Q: What is the starting design, and how does it sit on its target?

A: It is a 67-residue minibinder against a Clp R domain-containing protein from an unclassified Symploca.

Target: MFELFTEEAVEVVILAREESRDLDYYVVSPELLLLGLIRQGKGCVAKVFASQGINLESARFEVKYISRSSKLYNQETPFTPNAKKALMLSLQEADKRGEKFITAKHILLALIRQKDKKVISVLKNLGIEPEKLLTQLLQTDHSSNS

Starting binder: DDDDEEELERLFAAAFLSSVRALLAEVRRRRERASPEEREELEREERFLRRALRIALDLFPDWRPEQ

All structures and binding effects here are computed estimates that await experimental confirmation. On the binder's first helix, L8, F12, A15 and F16 cover a hydrophobic patch including target F5, V10, L87, M88 and L91, while binder S19 hydrogen-bonds to the target's F5 backbone. On the second helix, F48, A52 and I55 gather around target I14, and L59 meets target F79.

Q: The first trial mutates the binder with R47D. Does that outperform the starting design?

A: No, they are predicted to perform alike. Neither side chain at this second-helix position keeps contact with the target, which probably explains why reversing the charge matters little. The start remains the working design.

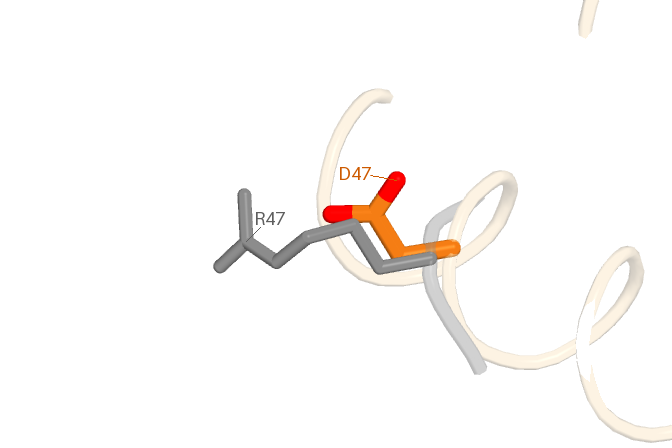
R47D, with no target residue near enough to draw; close-ups show old side chains in gray, new ones in orange and target residues in blue. These views use one predicted model apiece and draw its polar contacts as dashes; the description keeps to bonds found in a majority of the models.

Q: If the binder carried L11Y+S19L+E45D, would binding get stronger?

A: No, it is predicted to weaken sharply, and the mutations are dropped. Binder L11 only grazes the target and E45 lies near the like-charged target E7, but S19 makes that backbone hydrogen bond, which leucine's side chain cannot. Its loss is a plausible cause, though the variant has no reliable pose to inspect.

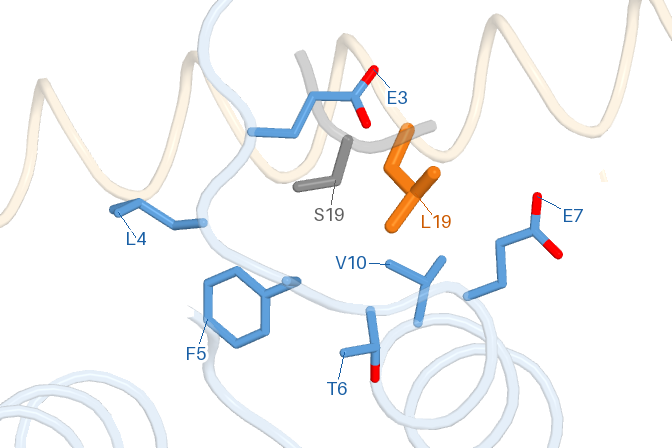
S19L beside target F5, T6, E7 and V10.

Q: Imagine a version differing only by A15T. How would its affinity compare?

A: Predicted affinity is higher, and T15 enters the working design. On the first helix, alanine touches target F2 and F5, while threonine keeps only F5. Its extra bulk and hydroxyl may suit the target's N-terminal loop, but the contacts alone don't explain the gain.

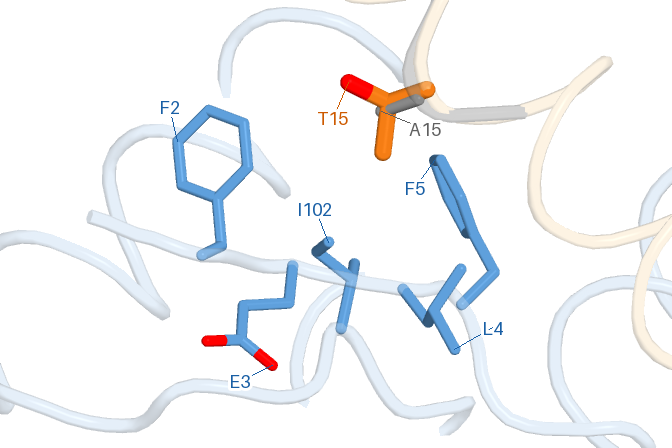
A15T among target F2, E3, L4, F5 and I102.

Q: Is E5K+L8F+E9P deleterious to binding?

A: Yes, it is predicted to be, so it is set aside. Binder F8 reaches beyond target M88 to K84 and L87, but K5 loses a faint contact and P9 gives up the salt bridge to target K84. Proline may also disturb the first helix.

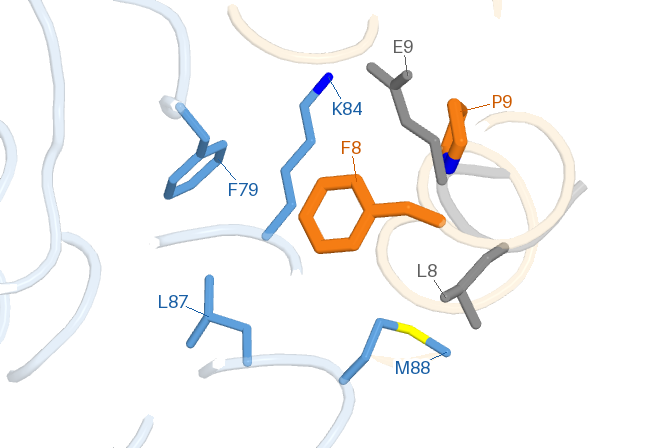
L8F and E9P near target K84, L87 and M88, with the old binder overlaid on the new pose.

Q: How does L8F+L23F change affinity?

A: It probably lowers it, by prediction, and is not kept. Binder F8 meets target M88 as leucine does, while F23 adds target F5 and T6 to its E7 and V10 contacts. The rings may be too bulky for these first-helix sites, despite touching more of the target.

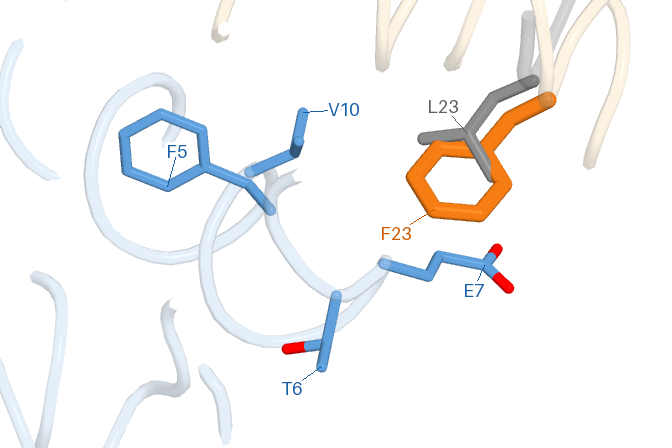
L23F against target F5, T6, E7 and V10.

Q: Does F12M+R51H outperform the working design?

A: Yes, it is predicted to, and both carry forward. Binder M12 keeps target L87, M88 and L91 while trading F5 for K84. H51 loses arginine's salt bridge to target E18, and binder F60 settles against target F79. Flexible methionine may fit the hydrophobic patch better than a rigid ring, though neither mutation is tested alone.

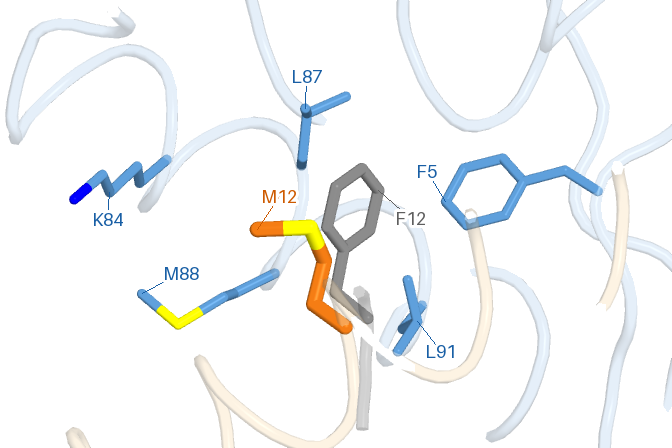
F12M among target F5, K84, L87, M88 and L91.

Q: With A14M+L23I+E45Q+F60A, would binding get stronger?

A: No, predicted binding stays about the same, as does the working design. Binder position 14 stays off the interface, and I23 touches target E7 and V10. Q45 removes a negative charge near target E7, while A60 gives up target F79, which binder I55 now reaches. These effects may be small or may cancel.

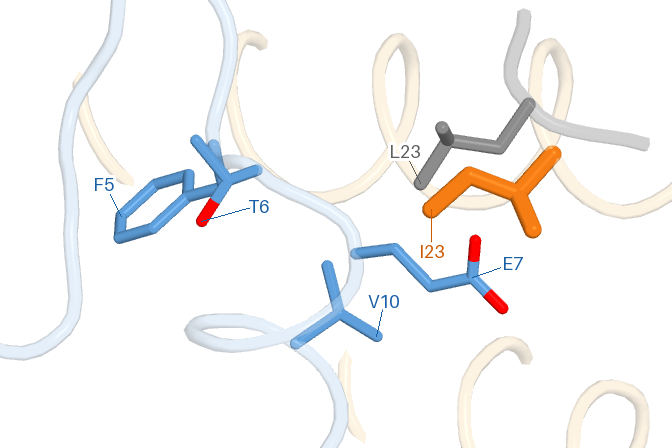
L23I beside target F5, T6, E7 and V10.

Q: How would a version differing only by L57E compare?

A: Its predicted affinity is comparable, and it is not adopted. This second-helix position has no lasting target contact as leucine or glutamate.

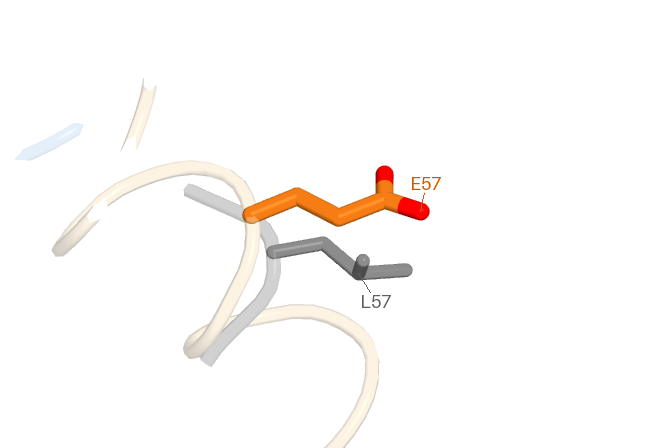
L57E, with no target residue within drawing range.

Q: Is E26R deleterious?

A: No, it is predicted to be neutral, and E26 stays. Neither residue engages the target from this spot on the first helix, so the charge presumably faces solvent.

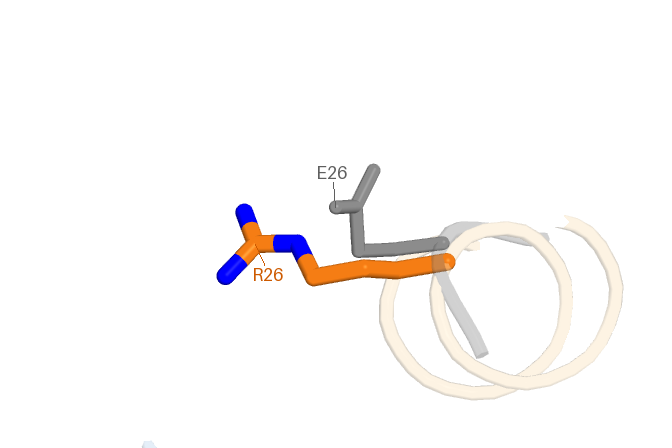
E26R, with no target residue nearby to draw.

Q: How does F60A alone change affinity?

A: It probably leaves it unchanged in the model, and F60 is retained. The binder's loop loses its contact with target F79, while other contacts shift, including a new salt bridge from binder E5 to target K85. The ring appears dispensable.

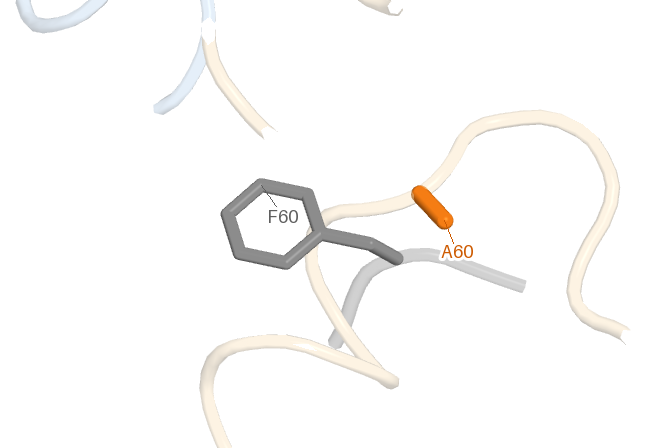
F60A, with the old binder overlaid on the new pose and no target residue close enough to show.

Q: Does L11R+S18R+L24E+H51K outperform the working design?

A: Yes, it is predicted to, and it becomes the working design. Where binder L11 barely reaches target L91, R11 lies against it and forms salt bridges with target E3 and D95. K51 restores the salt bridge to target E18 and rests on target I14. Binder R18 only skims the N-terminal loop, loosening serine's contact with target F2, and E24 touches nothing. Long, positive side chains meeting acidic partners are the likeliest explanation, though the credit can't be divided.

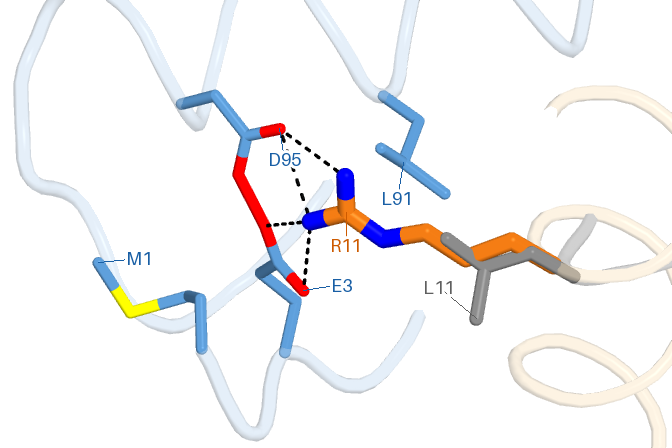
L11R near target M1, E3, L91 and D95.

Q: If the binder carried L8M+L23I+P65A, would binding get stronger?

A: No, it is predicted to stay about level, so nothing is carried forward. Binder M8 touches target M88 and Q92 more lightly than leucine, I23 keeps target E7 but loses V10, and A65 in the tail leaves target E76. These peripheral contacts seem to have some slack.

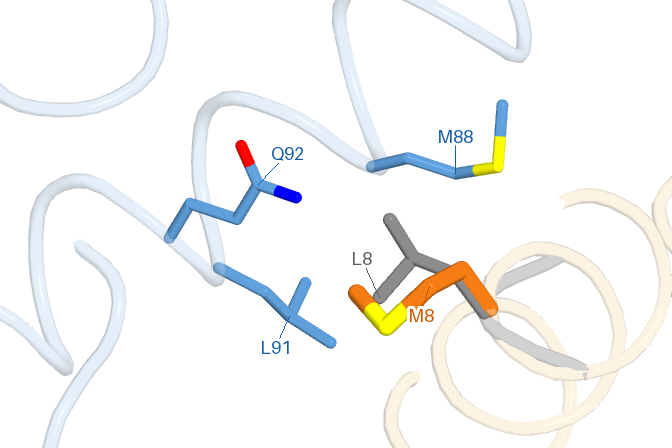
L8M beside target M88, L91 and Q92.

Q: Imagine L59F+P61E+W63F as the only difference. How would affinity compare?

A: Predicted affinity is roughly unchanged, and the working design stands. At the end of the second helix, F59 still covers target F79 and L87, with packing on target K84 replacing a backbone hydrogen bond. Loop residues E61 and F63 make no steady contact. There appears to be room for a ring at 59, without evident benefit.

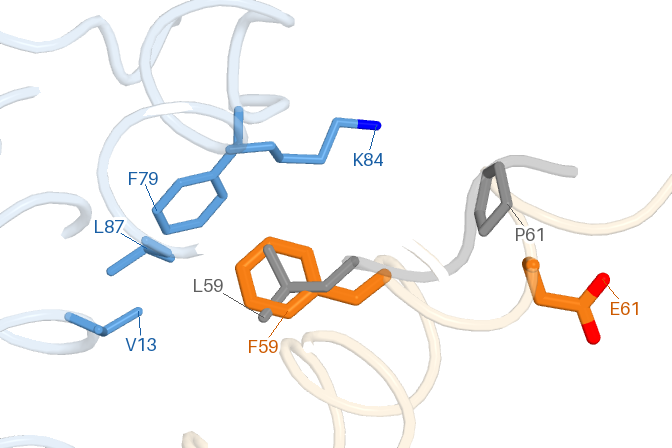
L59F and P61E with target V13, F79, K84 and L87.

Q: Is L8I+F16Y deleterious?

A: Yes, severely so in the prediction, and it is discarded. Binder I8 loses target M88 and Q92. Binder F16 nestles among target F5, V10 and V13, whereas Y16 lies against E3, L4 and F5. The added hydroxyl may be unwelcome in that nonpolar pocket and shift the pose, though I8 could contribute too.

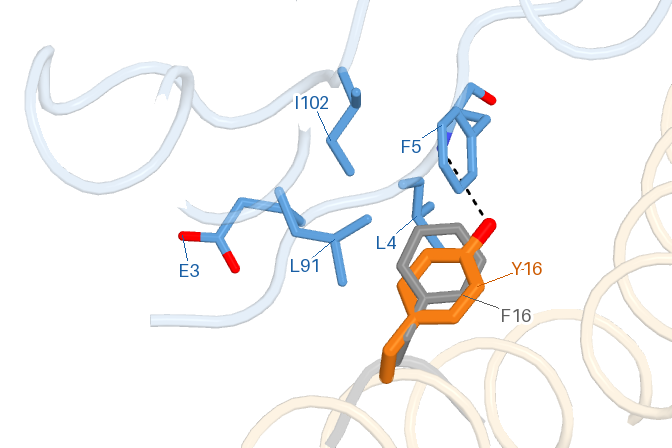
F16Y with target E3, L4, F5, L91 and I102, the old binder overlaid on the new pose.

Q: How does R18M+S19N+D58R change affinity?

A: It probably lowers it greatly, as modelled, and is not kept. No dependable pose emerges, so only the old contacts offer clues. Binder R18 is marginal, but N19 replaces the small serine bonded to the target's F5 backbone, and R58 turns a salt bridge with target R17 into a possible repulsion. Either could be costly.

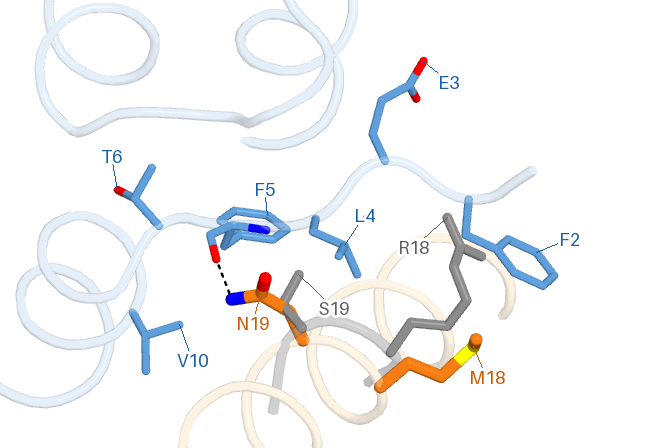
S19N and R18M along target F2, E3, L4, F5, T6 and V10.

Q: Does R11Y+F16I outperform the working design?

A: No, it is predicted to underperform badly, so R11 and F16 remain. Binder Y11 touches target M88 but forfeits the salt bridges to E3 and D95. Binder I16 keeps target F5 and loses V10 and V13. Lost charge pairing and an underfilled pocket may both matter.

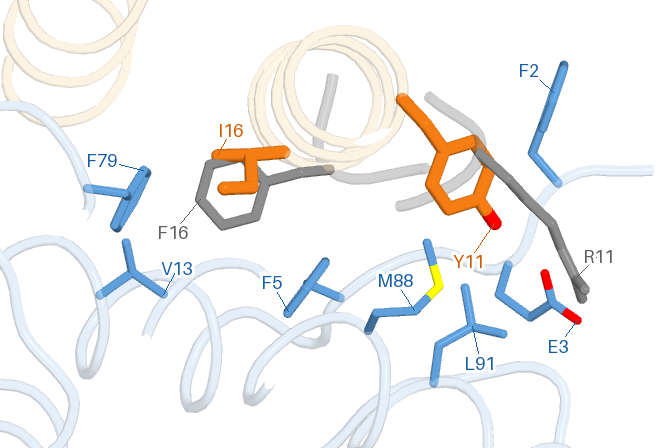
R11Y and F16I with target F2, E3, F5, V13, F79, M88 and L91.

Q: With R11E+L23P+A52S, would binding get stronger?

A: No, it is expected to weaken greatly, and the set is dropped. Binder E11 loses the salt bridges and brings negative charge toward target E3 and D95. P23 loses target E7 and V10 and may kink the first helix. S52 still touches target I14, making it the less obvious suspect.

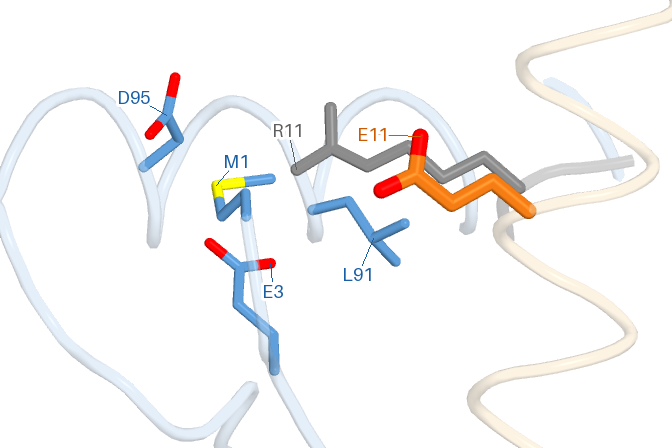
R11E near target M1, E3, L91 and D95.

Q: How would a version differing only by E40R compare?

A: Its computed affinity is comparable, and E40 stays. This second-helix site lies off the interface with either charge.

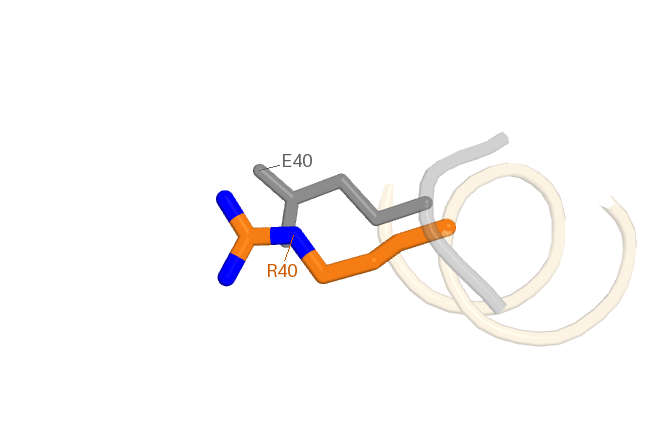
E40R, with no target residue close enough to draw.

Q: Is E38D+L53K+R54Q deleterious?

A: No, it is predicted to be advantageous, and all three are kept. On the second helix, positions 38 and 53 touch the target neither before nor after. Binder R54 barely meets target R17, whereas Q54 packs against it, perhaps because a like-charge repulsion is gone. Binder L8 and M12 also gain target L91, while binder E9 loses its salt bridge to target K84. No mutation can take sole credit.

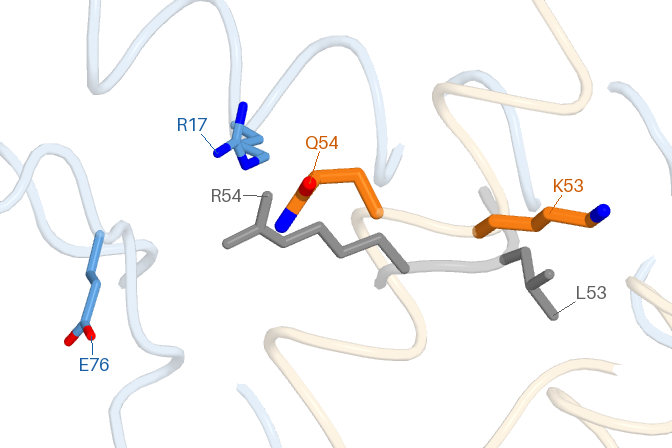
R54Q and L53K with target R17 and E76.

Q: Which design comes out best overall?

A: The one just reached, carrying L11R+F12M+A15T+S18R+L24E+E38D+R51K+L53K+R54Q relative to the start. It is predicted to bind far better, with a confidently modelled interface.

Final binder: DDDDEEELERRMAATFLRSVRALEAEVRRRRERASPEDREELEREERFLRKAKQIALDLFPDWRPEQ

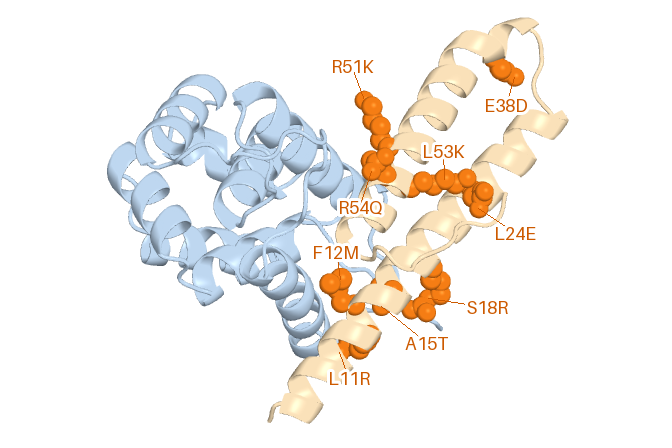
The final complex, with the target pale blue, the binder pale orange and side chains that differ from the start as orange spheres.

Q: What does this target want from a binder?

A: The predictions favor a hydrophobic center with matched charges around it, though most mutations come in groups, so individual preferences are inferred. On the binder's first helix, that means leucine or methionine at 8 and methionine at 12 over target M88 and L91, phenylalanine at 16 against target F5 and V10, and leucine or isoleucine at 23. Small hydroxyl side chains, T15 and S19, suit the target's N-terminal loop. On the second helix, F48, I55 and leucine or phenylalanine at 59 cover the stretch from target I14 to F79.

At the rim, the predictions favor binder R11 facing target E3 and D95, binder K51 facing target E18, and binder D58 and neutral Q54 beside target R17. They argue against larger residues at 19, tyrosine or isoleucine at 16, phenylalanine at both 8 and 23, prolines within the first helix, and charge reversals at 11 or 58. Changing charge at binder positions 26, 40, 47 or 57 makes little predicted difference.